Side-chain changes in a nanobody designed against a ribbon-helix-helix protein

A single tryptophan, the only one in the chain, stood in a helix of the target, a ribbon-helix-helix domain-containing protein from Alphaproteobacteria.

The target sequence was: MTGTIVKRSIEIAGHRTSISLEDAFWAALKDIAAIEGKTLRALIAEIDSSRGGTNLSSAIRLRVLAHYRHP

The starting binder, a nanobody, was: QVQLQQSGGGLVQAGGSLRLSCAASGRDFSTLAMGWFRQAPGKEREFVGGIGSFLSRTTYADSVRGRFTISRDDAKATVYLQMNSLKPEDTAVYYCATRVWSYRGGDDDEELIWGQGTQVTVSS

This is the structural model for those sequences.
């Protein structure tokens, strides 16, 4: 396990978007999507649409944090 | 490759309980998040709930919250759906599922792997 940020590309609403996350956050995001019955793409699209002024990678980290802070 | 084998199910009176099982093989179960879905006749398959691989976090559809409980036993590579206070509208074929990701030359493919389905019938 490393804290190395990995750049990943994903398509949202017909556009390729770059996401820079540590492996642990990426794995947690996949876990959250699965337990919410969503595809990873759908979960990221929801986060993207509601993030306001926060960059996408930061919004994802905050979503992961919120999920695990609140049972 | 991941394969899912379901067991349990059957006929039960309203108010009764059943426990469904879903055993996984082919990959490390401890890293798999598991989901339960159901499909009533003439309707689309709907999400029932899921359980994560980390801290065993669970999420449930509103229609079953408080009545259904998902648990996992990593040693047996098995996920369970405990269904209590069953209602006739819970009648459906129940499926367990997991997601796998394929890494093919920079391609990020997400694939759902389904169990074979288990009939649950709740009589009034």
């Amino acid at each position: 396990m490393t804290g190395t940020i990995v750049k990943r590309s994903i398509e949202i609403a017909g556009h390729r978007t770059s996401i820079s996350l540590e492996d642990a956050f990426w794995a947690a995001l996949k876990d959250i999507a699965a337990i919410e019955g969503k595809t990873l793409r759908a979960l990221i699209a929801e986060i993207d649409s509601s993030r306001g002024g926060t960059n996408l990678s930061s919004a994802i980290r905050l979503r992961v944090l919120a999920h695990y802070r609140h049972p | 490759q991941v394969q899912l084998q379901q067991s349990g199910g059957g006929l039960v009176q309203a108010g009764g309980s059943l426990r469904l099982s879903c055993a996984a093989s082919g990959r490390d179960f401890s890293t798999l998040a598991m989901g339960w879905f159901r499909q009533a006749p003439g309707k689309e398959r709907e999400f029932v709930g899921g359980i994560g691989s980390f801290l065993s976090r669970t999420t449930y559809a509103d229609s079953v919250r408080g009545r259904f409980t998902i648990s996992r036993d990593d040693a047996k590579a098995t996920v369970y759906l405990q269904m209590n206070s069953l209602k006739p509208e819970d009648t459906a074929v129940y499926y367990c599922a997991t997601r796998v990701w394929s890494y093919r030359g920079g391609d990020d493919d997400e694939e759902l792997i389904w169990g074979q389905g288990t009939q649950v019938t709740v009589s009034s």

Residues are numbered sequentially along each chain, without an antibody scheme. All structures were modelled, and every gain, loss or neutral effect was a computed estimate rather than a measurement.

At the start, the binder's framework F47 lay against target I35, E36 and G37. In CDR2, S53 hydrogen-bonded to target D31, while F54, L55 and R57 gathered around target Y68. In CDR3, R99, W101 and E110 met target K30 and the stretch from K38 to L40. Each mutant was made from, and compared with, the best binder so far, called the working design.

The first mutant changed G to W at position 50 and R to W at position 57, both in CDR2, and predicted binding was about the same. Where glycine had only grazed target I35, W50 packed against D31, A34 and I35 and hydrogen-bonded to D31. W57 kept contact with target Y68 and reached A28, but lacked the arginine's bond to the H67 backbone. The binder shifted, and F47 left target E36 and G37, so gains and losses may have cancelled. Neither change was kept.

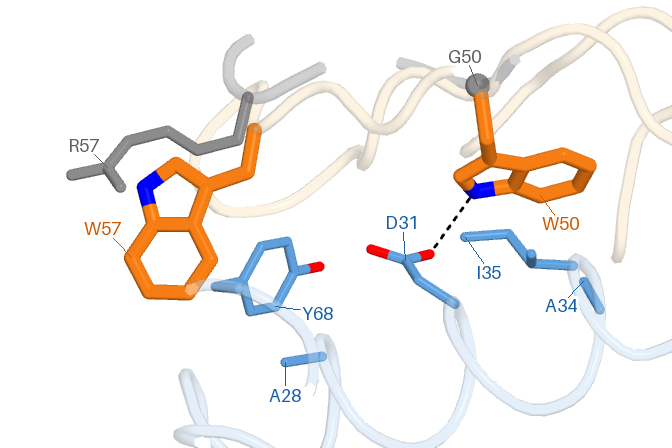
G to W at 50 and R to W at 57 near target D31, I35 and Y68, with the old binder laid onto the new pose (old side chains gray, new orange, target blue). In every panel, a dashed line is a polar contact in that particular model; the discussion ignores those that don't recur across predictions.

Changing R to Y at position 99, in CDR3, was computed to be roughly neutral. The arginine's hydrogen bond to the target K38 backbone gave way to ring packing on T39, and binder W101 picked up target I10 and W26. This looked like an even trade, and the arginine stayed.

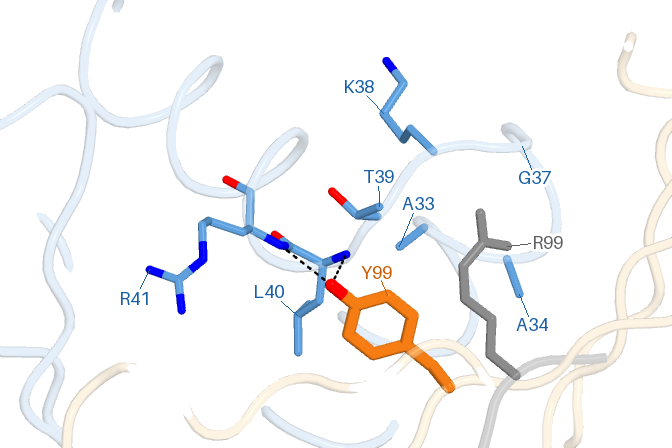
R to Y at 99 beside target K38 and T39.

The next mutant, Y to G at position 103 in CDR3, was predicted to strengthen binding and became the working design. Neither residue touched the target consistently, so the contacts did not explain the gain. Glycine may have let the loop bend more easily.

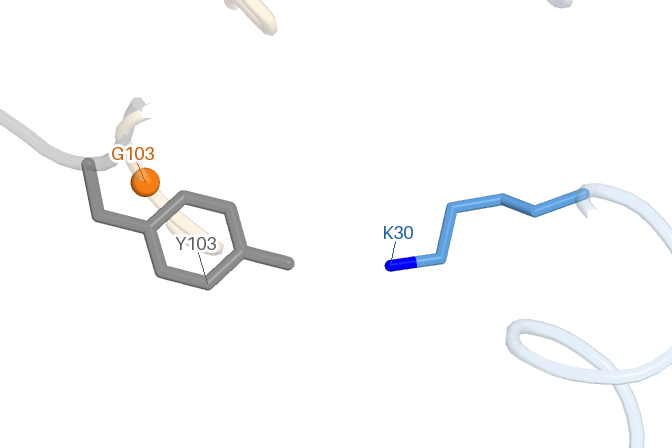
Y to G at 103, with target K30.

G to D at position 50, together with G to S at position 106 in CDR3, gave a large predicted loss. The glycines had only brushed target I35 and S9, respectively, and the mutant could not be placed reliably. Since tryptophan had been accommodated at 50, a charge beside nonpolar I35 was a likelier problem there than size, although the serine could equally have been responsible.

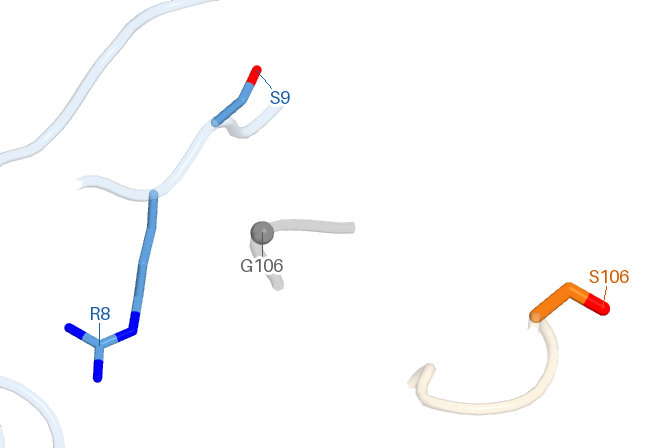
G to S at 106 near target R8 and S9, with the mutant laid onto the earlier pose.

A mutant with R to G at position 57 and E to Y at position 110 was computed to be strongly unfavorable. R57 had packed on target H67 and Y68 and bonded to the backbone of H67 and H70, while E110 had rested on T39 and bonded to the L40 backbone. No dependable pose emerged, perhaps because two separate anchors were disturbed at once.

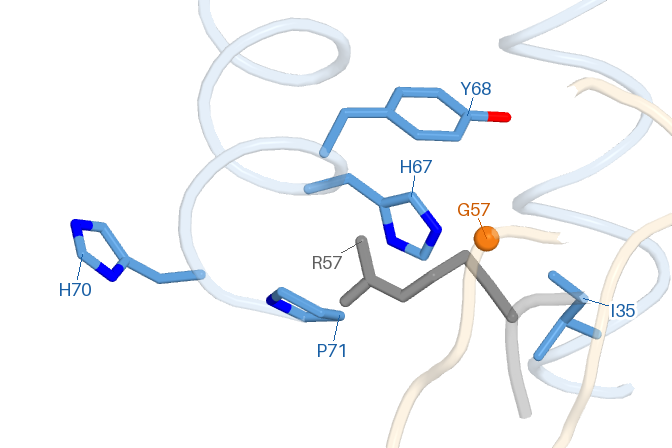
R to G at 57 beside target H67, Y68 and H70.

On its own, E to N at position 110 was predicted to weaken binding. The pose was again uncertain. Asparagine is shorter than glutamate and uncharged, so it may have been less able to hold the target L40 backbone, as tyrosine may also have been.

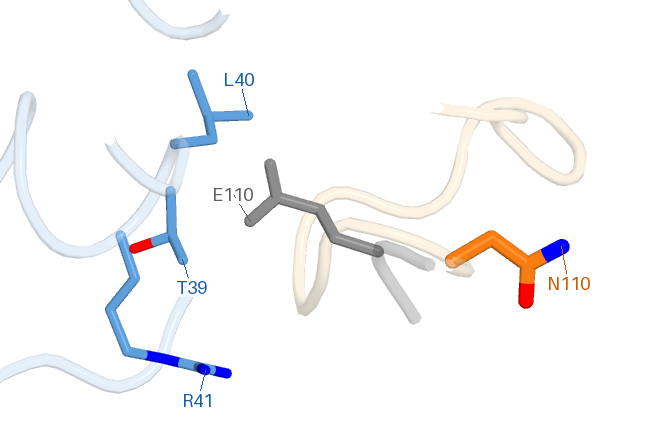
E to N at 110 near target T39, L40 and R41.

Predicted binding was weaker with F to H at position 54, in CDR2, and R to Y at position 99. F54 had packed on target Y68 and R99 had engaged K38 and T39, but the mutant had no trustworthy pose. The tyrosine had earlier been neutral, which cast suspicion on the more polar histidine, though that comparison predated G103.

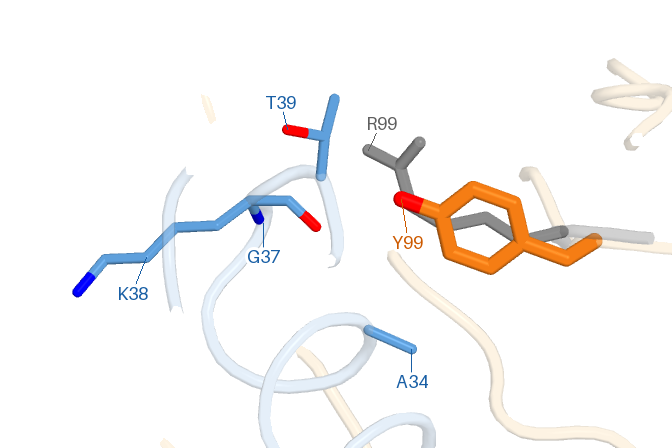
R to Y at 99 near target K38 and T39, with the mutant laid onto the earlier pose.

S to G at position 56, in CDR2, combined with R to Y at position 99, gave a large predicted gain, and both were carried forward. Position 56 made no lasting contact before or after. Whereas arginine had reached only target K38 and T39, Y99 also packed on K30, A33 and A34, and it hydrogen-bonded to the backbone of A33 and K38. A flat ring with a hydroxyl plausibly suited this helix end, with its small alanines and accessible backbone. Because tyrosine alone had been neutral, the benefit apparently depended on G56, G103 or both.

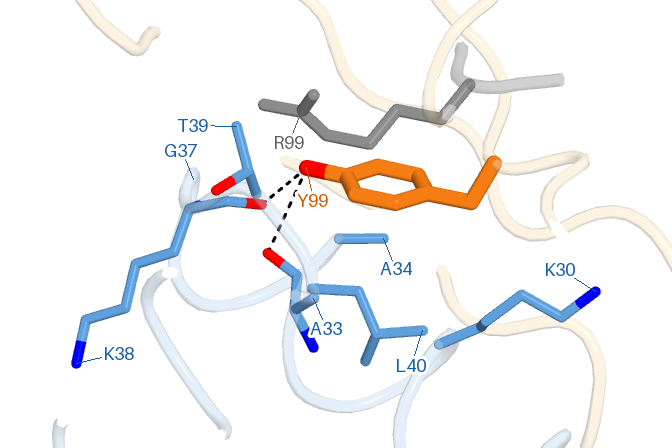
R to Y at 99 among target K30, A33, A34, K38 and T39.

Changing Y to R at position 99 and G to S at position 103 was predicted to destabilize the complex greatly. Arginine held only target K38 and T39, giving up K30, A33 and A34, and serine lacked the glycine's faint contact with R8, I10 and W26. A new salt bridge from binder D108 to target R16 evidently did not compensate. The loss could not be assigned to either change alone.

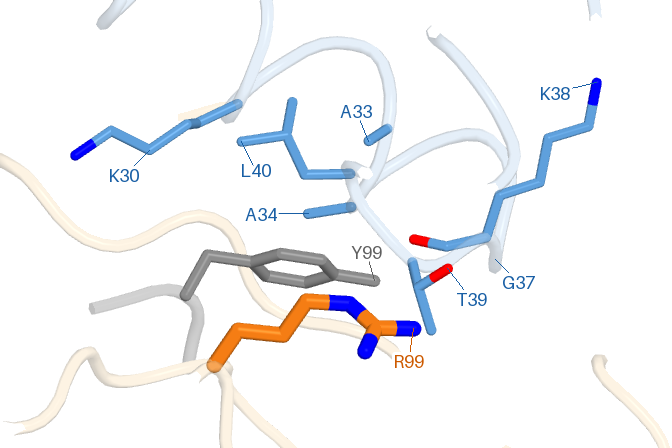
Y to R at 99 beside target A33, A34, K38 and T39.

The single change L to I at position 55, in CDR2, was computed to be highly unfavorable. Isoleucine packed on target Y68, which leucine had not steadily done in the working design. However, binder Y99 lost its hydrogen bond to target A33, and W101 lost its bond to W26. In this setting, the local contact may have come at the expense of CDR3's fit.

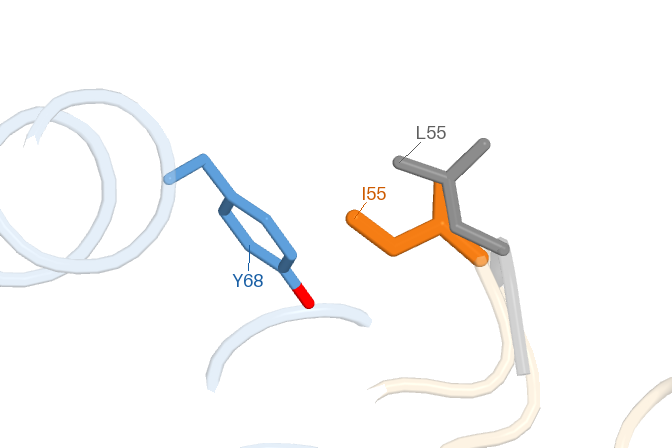
L to I at 55 next to target Y68.

A large predicted loss followed F to L at position 54 with G to D at position 106. Leucine kept the backbone bond to target D31 but packed on A28 and D31 instead of Y68. Aspartate lost the glycine's light touch on target S9 and I10, while binder R104 left target V6 and D107 left I10 and E11. Either the missing aromatic ring or a disturbed CDR3 could have accounted for this.

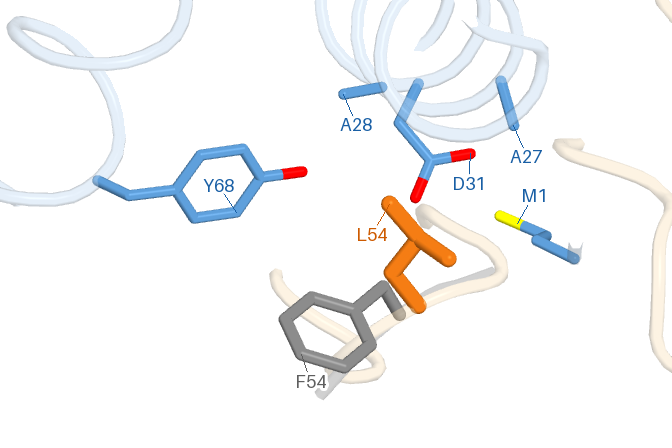
F to L at 54 among target A28, D31 and Y68.

With Y to Q at position 99 and W to E at position 101, predicted binding was much weaker. Glutamine retained only the bond to the target K38 backbone. W101 had packed among target I10, W26, L40 and R41, with backbone hydrogen bonds to W26 and K30, whereas glutamate offered just a salt bridge to K30. Charge pairing was apparently a poor substitute for the two rings' broad packing.

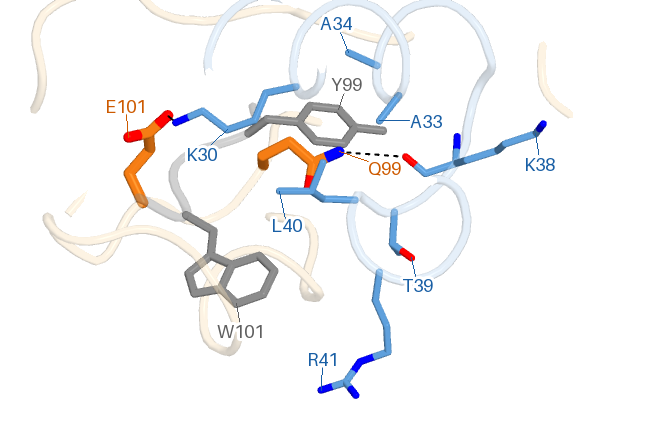
Y to Q at 99 and W to E at 101 near target K30, A33, K38 and L40.

G to L at position 52 and F to L at position 54, both in CDR2, were together predicted to weaken binding sharply. The model settled on no clear pose. G52 had sat close to target D31 and I35, where leucine may not have fitted, and position 54 again gave up the ring that had met Y68.

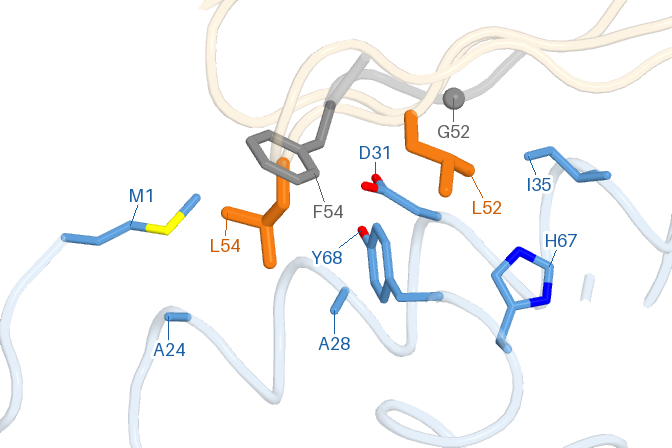
G to L at 52 and F to L at 54 near target D31, I35 and Y68.

The pairing of T to L at position 59 in CDR2 and R to E at position 104 in CDR3 was computed to be very unfavorable. T59 had packed on target I35, and R104 had packed on V6 and formed a salt bridge with D23, despite lying near R8. Glutamate might have been repelled by D23, but without a reliable pose this remained conjecture.

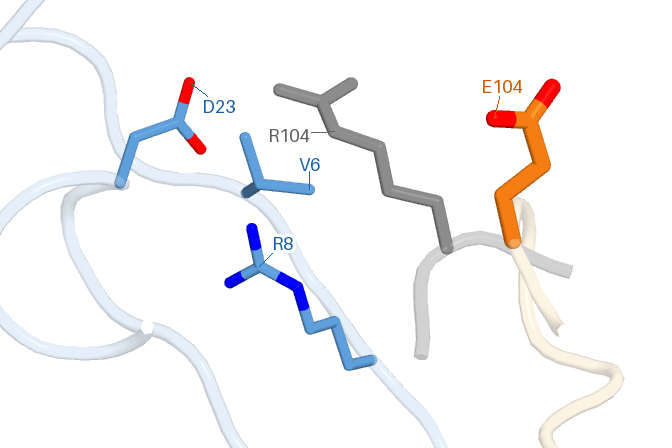
R to E at 104 near target V6, R8 and D23.

W to T at position 101 with D to E at position 107, both in CDR3, brought a large predicted loss. The small threonine only skimmed target W26 and K30. D107 had formed salt bridges with target R16 and R41 and bonded to the E11 backbone, yet E107 made no stable contact despite its identical charge. The longer side chain may have fitted poorly, or the loop may have loosened without its tryptophan.

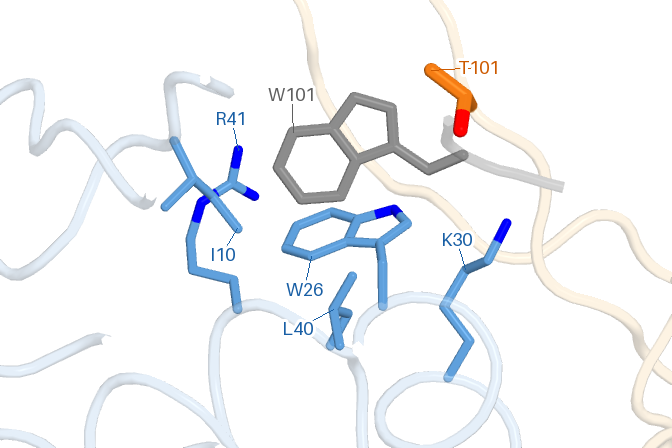
W to T at 101 among target I10, W26, K30, L40 and R41.

L to I at position 55 together with T to N at position 59 was predicted to stabilize the complex, and both changes entered the working design. I55 again packed on target Y68. N59 preserved the threonine's packing on target I35 and added a hydrogen bond to its backbone, while binder E111 gained contact with T39. Since isoleucine alone had been strongly unfavorable in the calculations, asparagine made the difference in this pair, perhaps by securing CDR2 with its amide.

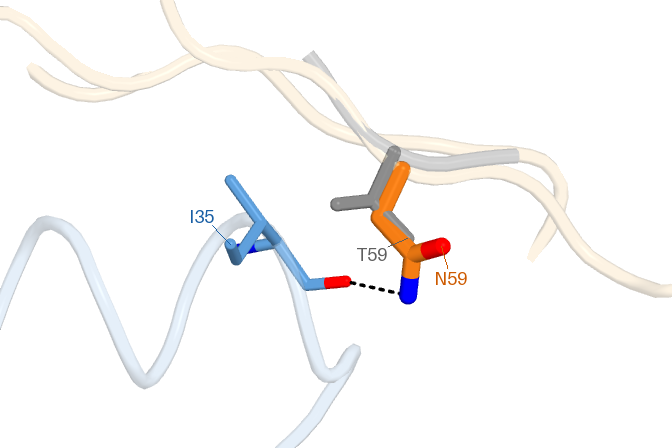
T to N at 59 beside target I35.

G to K at position 103 and D to Y at position 107 were predicted to destabilize the complex severely. Lysine made no persistent contact, and tyrosine merely packed on target R16, forfeiting the salt bridges to R16 and R41. Binder D108 paired with target R8, but Y99 and W101 lost hydrogen bonds, suggesting a wider rearrangement of CDR3.

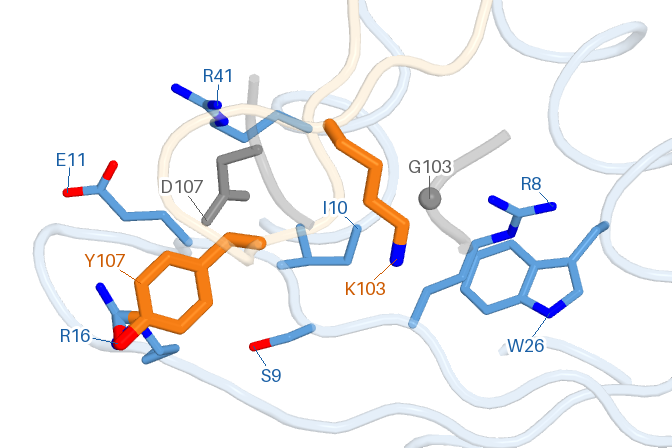
G to K at 103 and D to Y at 107 near target R8, E11, R16, W26 and R41.

The best design overall carried I55, G56, N59, Y99 and G103. Its modelled interface was confident, and its predicted binding was much stronger than that of the starting nanobody.

Its sequence was: QVQLQQSGGGLVQAGGSLRLSCAASGRDFSTLAMGWFRQAPGKEREFVGGIGSFIGRTNYADSVRGRFTISRDDAKATVYLQMNSLKPEDTAVYYCATYVWSGRGGDDDEELIWGQGTQVTVSS

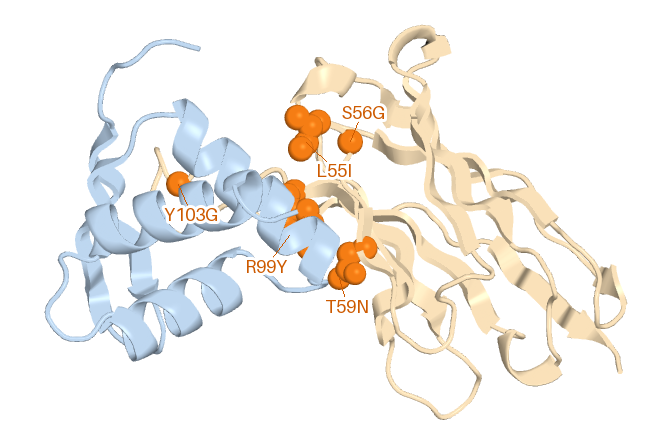
The final complex, with the target pale blue, the binder pale orange and side chains differing from the start as orange spheres.

Taken together, the predictions favored two aromatic anchors in CDR3: tryptophan at 101 against target I10, W26, L40 and R41, and tyrosine at 99 against K30, A33 and A34, the latter in the company of glycines at 56 and 103. Around them they favored complementary charges, with binder D107 facing target R16 and R41, R104 facing D23, and E111 facing R41. In CDR2 they favored phenylalanine at 54 against target Y68, arginine at 57 reaching the H67 backbone, and asparagine at 59 bonding to I35, beside framework F47.

The predictions argued against smaller or more polar replacements for the aromatic anchors, against altering the charged residues at 104, 107 and 110, and against isoleucine at 55 without asparagine at 59. They also favored keeping glycine at 52, 103 and 106. Most of these preferences came from paired changes, so they described combinations more securely than individual residues.